The target was a bacterial acylphosphatase, with this sequence: MVKKRMKIRIYGRVQGVSYRFEARTMARYLGVKGLVKNMADGSVYAEAEAGEKALGGFVSWCRKGPDFARVERVETEEMPVQGDDVFDIKL

The starting binder was a nanobody, with this sequence: QLQLVESGGGLVQPGGSLRLSCEASGFLVSNYPLGWYRQAPGKQRELVAFISPSGRTYYADSVKGRFTISRDNAKNTVYLQMNSLRPEDTAIYYCAALSVGSTSFLRYWGKGTPVTVSS

The predicted pose of the binder on its target:
Amino acid sequence: MVKKRMKIRIYGRVQGVSYRFEARTMARYLGVKGLVKNMADGSVYAEAEAGEKALGGFVSWCRKGPDFARVERVETEEMPVQGDDVFDIKL
Amino acid sequence: QLQLVESGGGLVQPGGSLRLSCEASGFLVSNYPLGWYRQAPGKQRELVAFISPSGRTYYADSVKGRFTISRDNAKNTVYLQMNSLRPEDTAIYYCAALSVGSTSFLRYWGKGTPVTVSS
């Protein structure tokens, strides 16, 4: 299975809505490794590393987010694989 | 039609326990990830516990060690055992089933069951 890694930036009303907790829950379920964190501009930043099917599922979740999130825009860009073992919330 | 029906909510004193049930119809609980969410008065609905089709579980930090999600496939039901309840656990509790595809994500909600923790 060929792994890819994506940078993901999520814009909208996405902080203070449990976005990072739910993102980690979804990543663990899908087998996605990487990280998620809040950015100073109010966006959420994630990196996701997995096979293409799991990445597609994770990005699809990111476009919806938690129930109270209002996701306005999701930007993705491929980046080099880093071999993460876990998915964590970072500061 | 897909349907989720929560029950078991009520009024309980701090330190008490409740067991919530979420009975599904129109699909098997063993085939979908399910979560318990709660919405406190004036607050946003948030995930508190999650169970995968394989049986893996995950919890919000605020409920770890106090809440347990479980599943009974024969009854097509997911449970939330809530112990050591606190006033801040007061909320309407919803269960939801998640459908995750490679290009899609959907969440199907139950109606909710109210839980009040007060003296």

All the structures and binding outcomes here were predicted by computation, and none was measured in an experiment.

The first design put phenylalanine in place of Ser52, a residue in the binder's CDR2 loop that rested against the target's Tyr29. The predicted outcome was a large loss of affinity, and the variant could not be placed on the target with confidence. A bulky ring probably had no room where the small serine had been. The starting sequence remained the template, by which I mean the best design so far and the basis for the next.

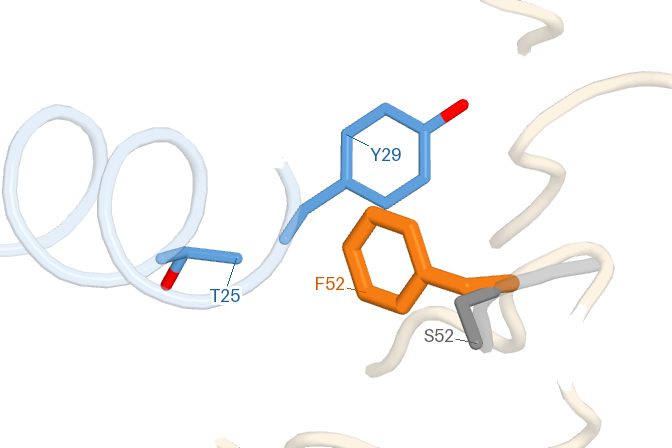
Phenylalanine in place of binder Ser52, with the old side chain in gray, the new one in orange, and target Thr25 and Tyr29 in blue. Here and below, any dashes link polar atoms that lie close in one sampled model; only those that persist from model to model count as bonds in the text.

The second design had tyrosine in place of Pro33, in CDR1, which also lay against the target's Tyr29. Set against the template, its predicted binding was far inferior. Again no reliable complex emerged, suggesting that space beside this target tyrosine was tight on the CDR1 side too.

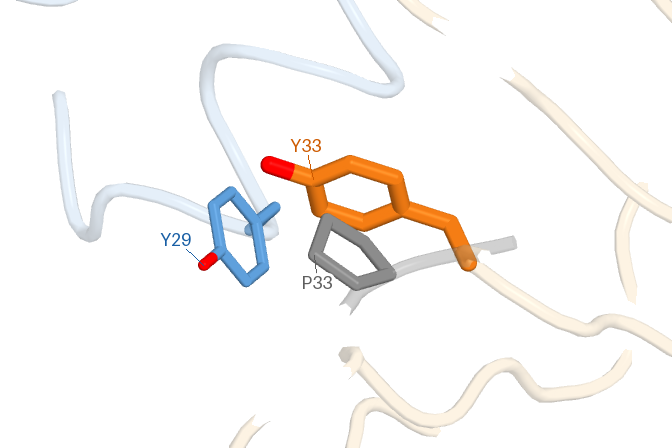
Tyrosine in place of binder Pro33, shown with target Tyr29.

Next came two mutations in CDR3: alanine in place of Gly101 and threonine in place of Ser104. The glycine grazed the target's Gly56, Gly57 and Ser60, and the serine made a backbone hydrogen bond to that same Ser60. What the pair did to predicted binding was weaken it. Both new residues kept the old contacts, so the interface offered no explanation, and neither mutation could be singled out.

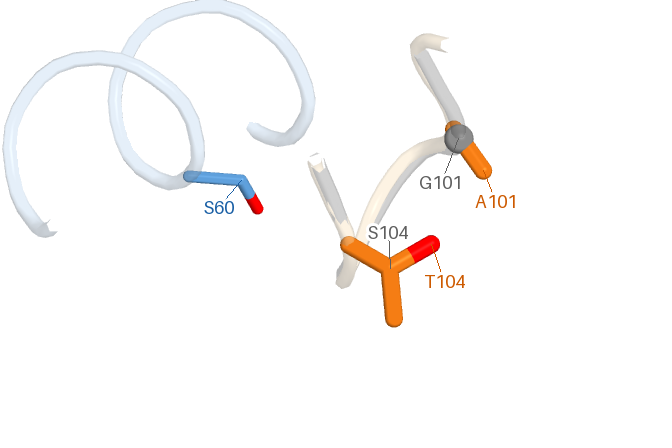
Alanine in place of binder Gly101 and threonine in place of Ser104, with target Ser60.

The fourth design put glutamate in place of Leu106, a CDR3 residue with no lasting contact with the target. Per the model, this probably enhanced recognition. The glutamate formed a salt bridge with the target's Lys64, while the binder's Arg107 lost its bridge to target Glu22. A polar side chain may simply have suited the surroundings of a lysine better than a greasy one, whether or not the charge mattered. This design became the template.

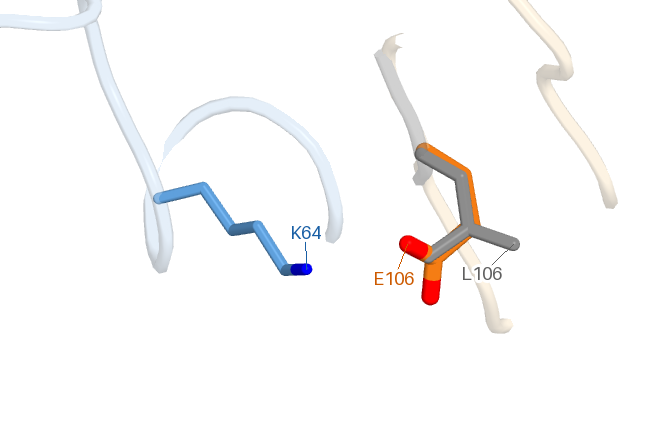
Glutamate in place of binder Leu106, shown with target Lys64.

On that background came glutamine in place of Gly101 and histidine in place of Arg107, both in CDR3. The glycine brushed the target's Gly56 and Gly57, and the arginine hydrogen-bonded to the backbone of Gly65 in a target loop. The prediction was a large loss of affinity, with no trustworthy structure for the complex. Histidine, shorter and mostly uncharged, may have been a poor substitute for arginine, though the long glutamine could also have contributed.

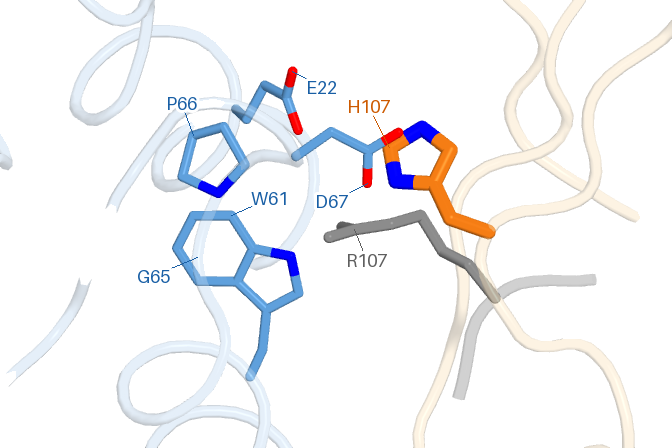
Histidine in place of binder Arg107, with target Glu22, Trp61, Gly65, Pro66 and Asp67.

The sixth design combined glutamate in place of Tyr58, in CDR2, with arginine in place of Phe105, in CDR3. The tyrosine lay on the target's Thr25 and Arg28, and the phenylalanine on its Ser60, Trp61 and Lys64. Compared with the template, modelled binding was far poorer, and no convincing arrangement of the two proteins was found. One plausible cause was the exchange of an aromatic ring for a positive charge beside a target lysine, but the mutations were not tested apart.

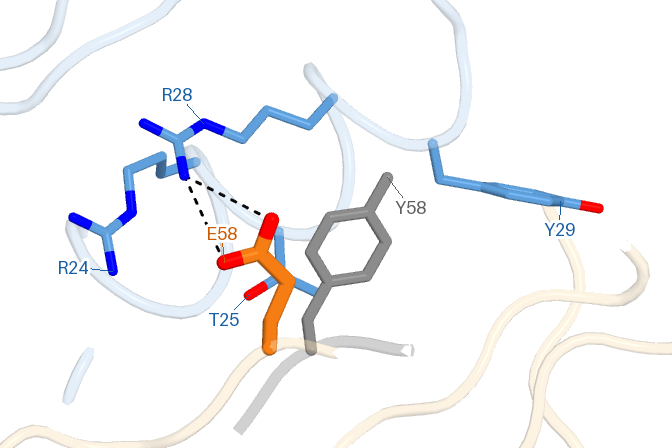
Glutamate in place of binder Tyr58, with target Arg24, Thr25, Arg28 and Tyr29.

Then came phenylalanine in place of Tyr32, in CDR1, and glutamate in place of Ser102, in CDR3. The tyrosine had no consistent partner, while the serine leaned on the target's Lys53. What these mutations did to computed binding was leave it about as it was. The phenylalanine stayed out of steady contact, and the glutamate kept the packing on Lys53 and added a salt bridge to it. Exposed charge pairs often barely repay the cost of shedding water, which may have applied here. The template was unchanged.

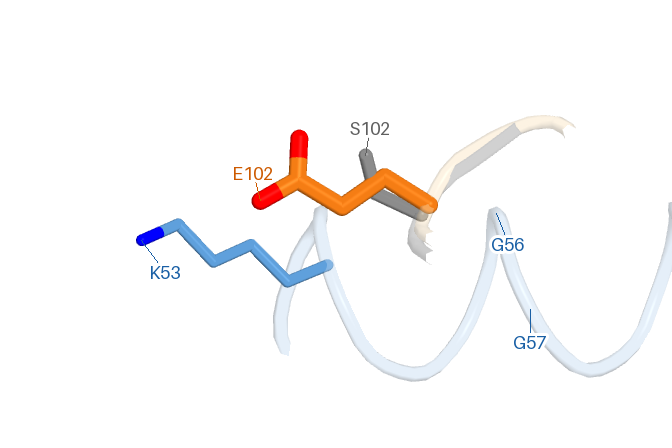
Glutamate in place of binder Ser102, with target Lys53, Gly56 and Gly57.

The eighth design had tyrosine in place of Pro33 and glutamine in place of Ser102, residues that touched the target's Tyr29 and Lys53 respectively. According to the model, this probably impaired recognition severely. The binder had no dependable position on the target. Since the same tyrosine had been so damaging alone, it was the likelier cause, and we learned little about the glutamine.

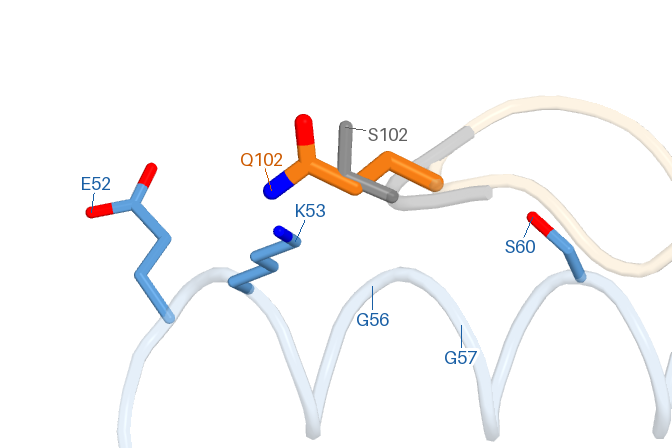
Glutamine in place of binder Ser102, with target Glu52, Lys53, Gly56, Gly57 and Ser60.

The ninth put isoleucine in place of Val100 and glutamate in place of Ser102. The valine, in CDR3, sat against the target's Leu30 and Gly57, and the serine against its Lys53. For this pair, the predicted outcome was a loss of affinity. The isoleucine kept target Gly57 but traded Leu30 for Met26 and Tyr29, and the binder's Leu98 also reached Met26. The glutamate packed against target Lys53 and made a backbone hydrogen bond to Ser60. That glutamate had been tolerated in an earlier pair, so the larger isoleucine may have disturbed the fit against the helices.

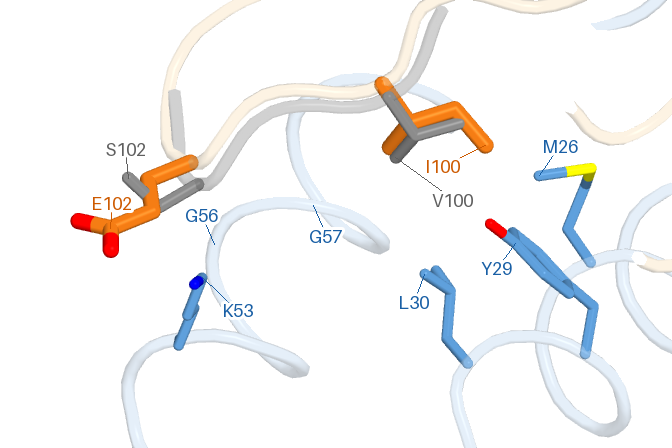
Isoleucine in place of binder Val100 and glutamate in place of Ser102, with target Met26, Tyr29, Leu30, Lys53 and Gly57.

The tenth design changed CDR2, with glutamate in place of Pro53 and aspartate in place of Tyr58. The proline touched the target's Tyr29, and the tyrosine its Thr25 and Arg28. Set against the template, predicted binding was superior. The glutamate kept the packing on Tyr29 and added a hydrogen bond to it, while the aspartate hydrogen-bonded to Thr25 and formed a salt bridge with Arg28. Elsewhere, binder Val100 gained contact with target Met26 and Tyr29, and binder Phe105 with Met26. The polar bonds or the closer seating of CDR3 could have helped, and neither mutation could claim the credit alone. Both were carried into the new template.

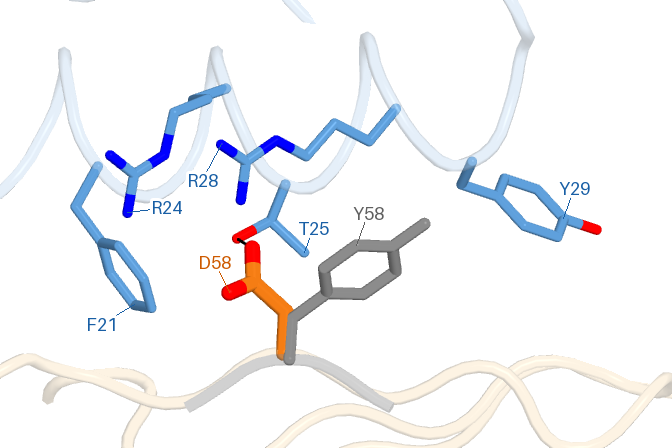
Aspartate in place of binder Tyr58, with target Phe21, Arg24, Thr25, Arg28 and Tyr29.

Next was isoleucine in place of Asp58, the residue now bonded to the target's Thr25 and Arg28. The effect on expected binding was to leave it much the same. The isoleucine lay against target Phe21, Thr25 and Arg28, and the binder's framework Gln44 lost a hydrogen bond to the backbone of target Gly16. Nonpolar packing apparently could stand in for the polar bonds, so a charge did not seem essential here. The template kept its aspartate.

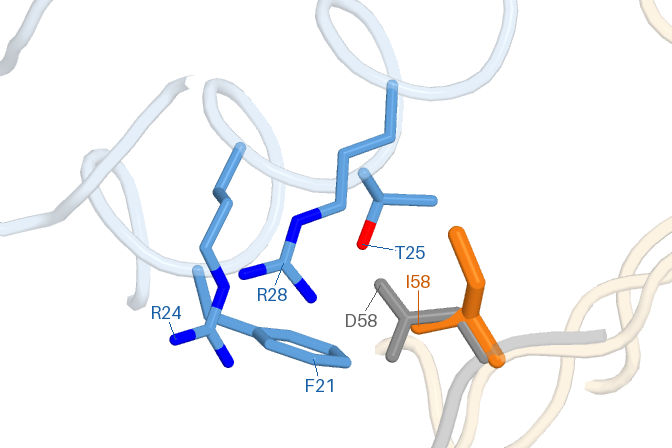
Isoleucine in place of binder Asp58, with target Phe21, Arg24, Thr25 and Arg28.

The twelfth design put serine in place of Arg107. In this template the arginine again formed a salt bridge with the target's Glu22, besides bonding to the backbone of Gly65 and resting on Pro66. Per the model, the mutation probably impaired recognition. Serine held no stable contact, and binder Phe105 and Trp109 came away from target Met26 and Asp67 respectively. Arginine's reach and positive charge were probably what let it span the target's helix and loop.

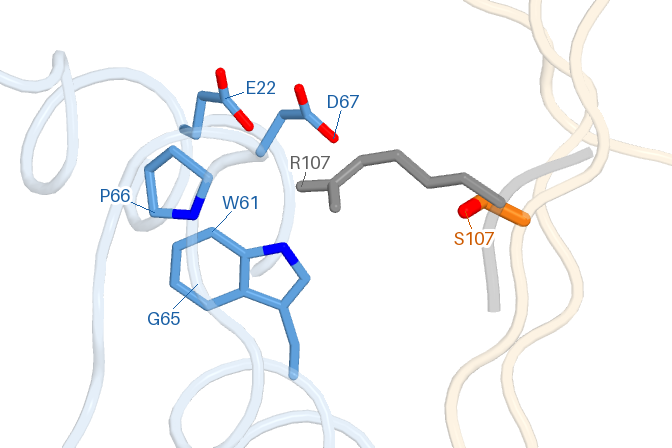
Serine in place of binder Arg107, with target Glu22, Trp61, Gly65, Pro66 and Asp67.

Then came glutamine in place of Glu106, the salt-bridge partner of the target's Lys64. The predicted outcome was essentially no change in affinity. Glutamine found no regular partner, and binder Phe105 lost a backbone hydrogen bond to that lysine. Notice what this implied: the earlier gain at this position may have owed more to replacing leucine with something polar than to the salt bridge itself. Glutamate stayed in the template.

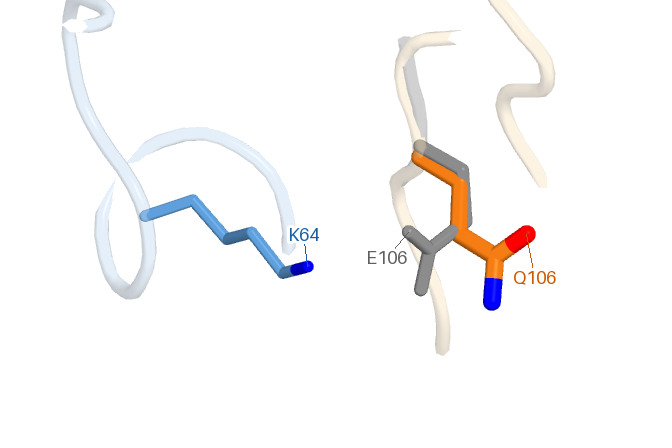
Glutamine in place of binder Glu106, shown with target Lys64.

The fourteenth design had aspartate in place of Pro33 and phenylalanine in place of Glu53. Both old residues lay against the target's Tyr29, and the glutamate also hydrogen-bonded to it. Beside the template, this variant's computed binding was far inferior, and its placement was too uncertain to read contacts from. Burying a charge against the tyrosine ring, crowding it with another ring, or both, could have been responsible.

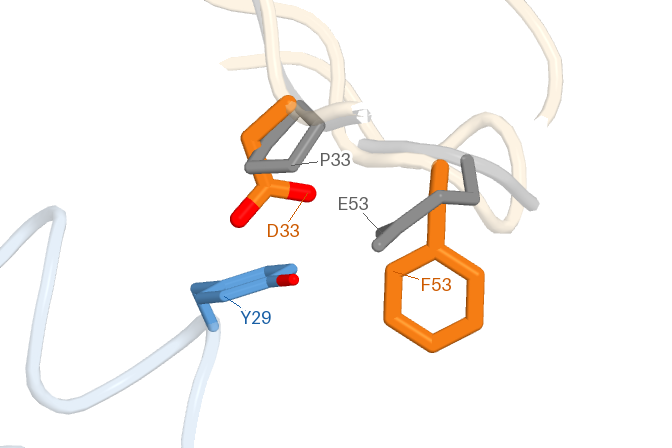
Aspartate in place of binder Pro33 and phenylalanine in place of Glu53, laid onto the template's pose, with target Tyr29.

The fifteenth combined aspartate in place of Ser52 with proline in place of Glu106. The serine touched the target's Tyr29, and the glutamate paired with its Lys64. What this did to predicted binding was weaken it greatly. The aspartate still touched Tyr29, but the proline made no lasting contact. Binder Asp58 and Arg107 gained salt bridges to target Arg24 and Asp67 respectively. In the framework, however, Gln44 let go of target Gly16 and Val17, and Arg45 lost its bridge to Asp67. The whole binder may have shifted, through either the new charge or proline's constraint on CDR3.

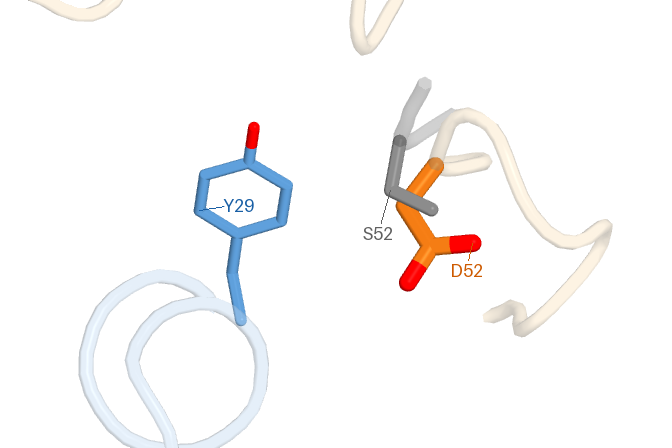
Aspartate in place of binder Ser52, shown with target Tyr29.

The next design put alanine in place of Pro33, against the target's Tyr29. By the model's account, this probably left recognition intact. Alanine kept that contact, although binder Gln44 lost its hydrogen bond to target Gly16, Val100 its packing on Met26, and Arg107 its bridge to Glu22. Taken with the tyrosine result, this suggested that the position needed a small nonpolar side chain more than proline in particular. The template retained proline.

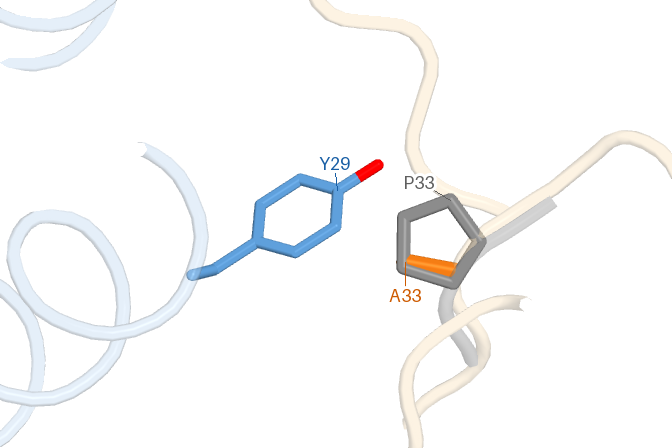
Alanine in place of binder Pro33, shown with target Tyr29.

The seventeenth design had threonine in place of Gly101, which only skimmed the target's Gly56 and Gly57. The predicted outcome was a gain of affinity. Threonine touched those residues and target Ser60 only lightly, so the contacts did not explain the gain. Its branched side chain might have steadied the loop. Alanine and glutamine here had appeared in poorer designs, though each with a second mutation, so the benefit could not be assumed for other replacements. This design became the template.

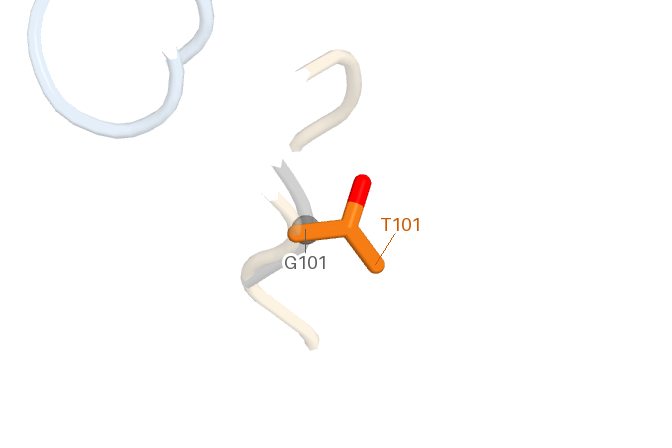
Threonine in place of binder Gly101, with no target residue near enough to be drawn.

Then came lysine in place of Arg56, in CDR2, and aspartate in place of Glu106. The arginine hydrogen-bonded to the backbone of the target's Arg28, and the glutamate paired with target Lys64. Set against the template, modelled binding was about indistinguishable. The lysine only grazed Arg28, while the aspartate preserved the salt bridge. Both mutations conserved charge, which may be why they were tolerated, but neither was carried forward.

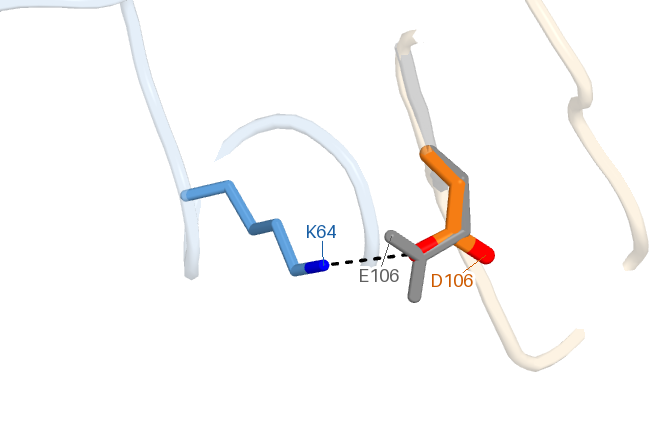
Aspartate in place of binder Glu106, shown with target Lys64.

The nineteenth design put asparagine in place of Pro33 and threonine in place of Glu106, the partners of the target's Tyr29 and Lys64 respectively. Per the model, recognition was probably greatly impaired. The asparagine packed against Tyr29 and even hydrogen-bonded to it, but the threonine had no steady partner, and binder Arg107 lost its bridge to target Glu22. Since glutamine had given up the Lys64 bridge harmlessly, a polar group at position 33 or a branched residue at 106 seemed the likelier trouble.

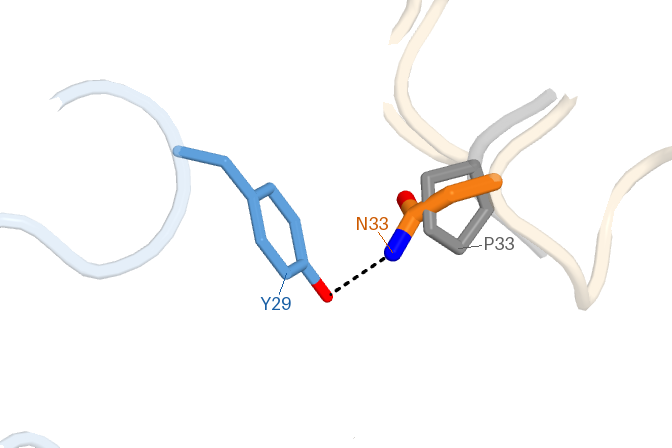
Asparagine in place of binder Pro33, shown with target Tyr29.

The best design overall was therefore the seventeenth. It carried glutamate in place of Pro53, aspartate in place of Tyr58, threonine in place of Gly101 and glutamate in place of Leu106. Its predicted binding was far better than that of the start, and its interface was modelled with confidence.

Its sequence was: QLQLVESGGGLVQPGGSLRLSCEASGFLVSNYPLGWYRQAPGKQRELVAFISESGRTDYADSVKGRFTISRDNAKNTVYLQMNSLRPEDTAIYYCAALSVTSTSFERYWGKGTPVTVSS

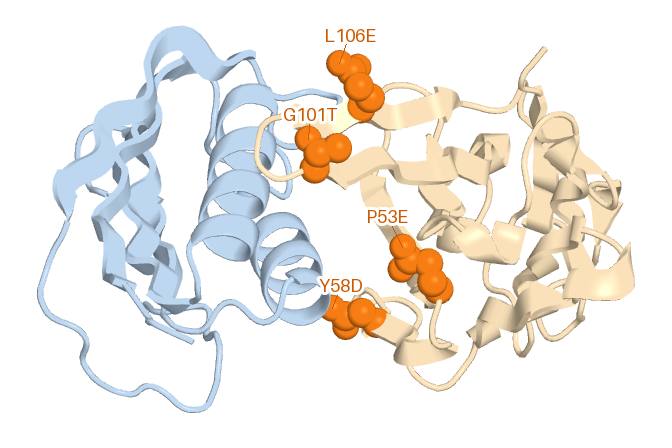
The whole final complex, with the target in pale blue, the binder in pale orange, and the side chains that differ from the start as orange spheres.

So what did this target want from a binder? Around its Tyr29, the predictions favored small binder residues: proline or alanine at 33, and serine at 52. Along the same helix they favored glutamate at 53 together with aspartate at 58, where isoleucine served about equally. In CDR3 they favored threonine at 101, a polar residue such as glutamate, glutamine or aspartate at 106, and arginine at 107, reaching target Glu22 and Gly65. The best design also kept Val100 and Phe105 packed against the target's helices, although neither was changed alone. Its framework residues Gln44, Arg45, Leu47, Phe50, Ala60 and Trp109 made contacts as well, but were never varied.

The predictions argued most directly against aromatic bulk at binder positions 33 and 52, and against cutting Arg107 back to serine. Less certainly, because the mutations came in pairs, they disfavored aspartate or asparagine at 33, aspartate at 52, isoleucine at 100, arginine at 105, and proline or threonine at 106. A new salt bridge or hydrogen bond was no guarantee of better predicted binding, and the size and fit of a side chain seemed to matter at least as much.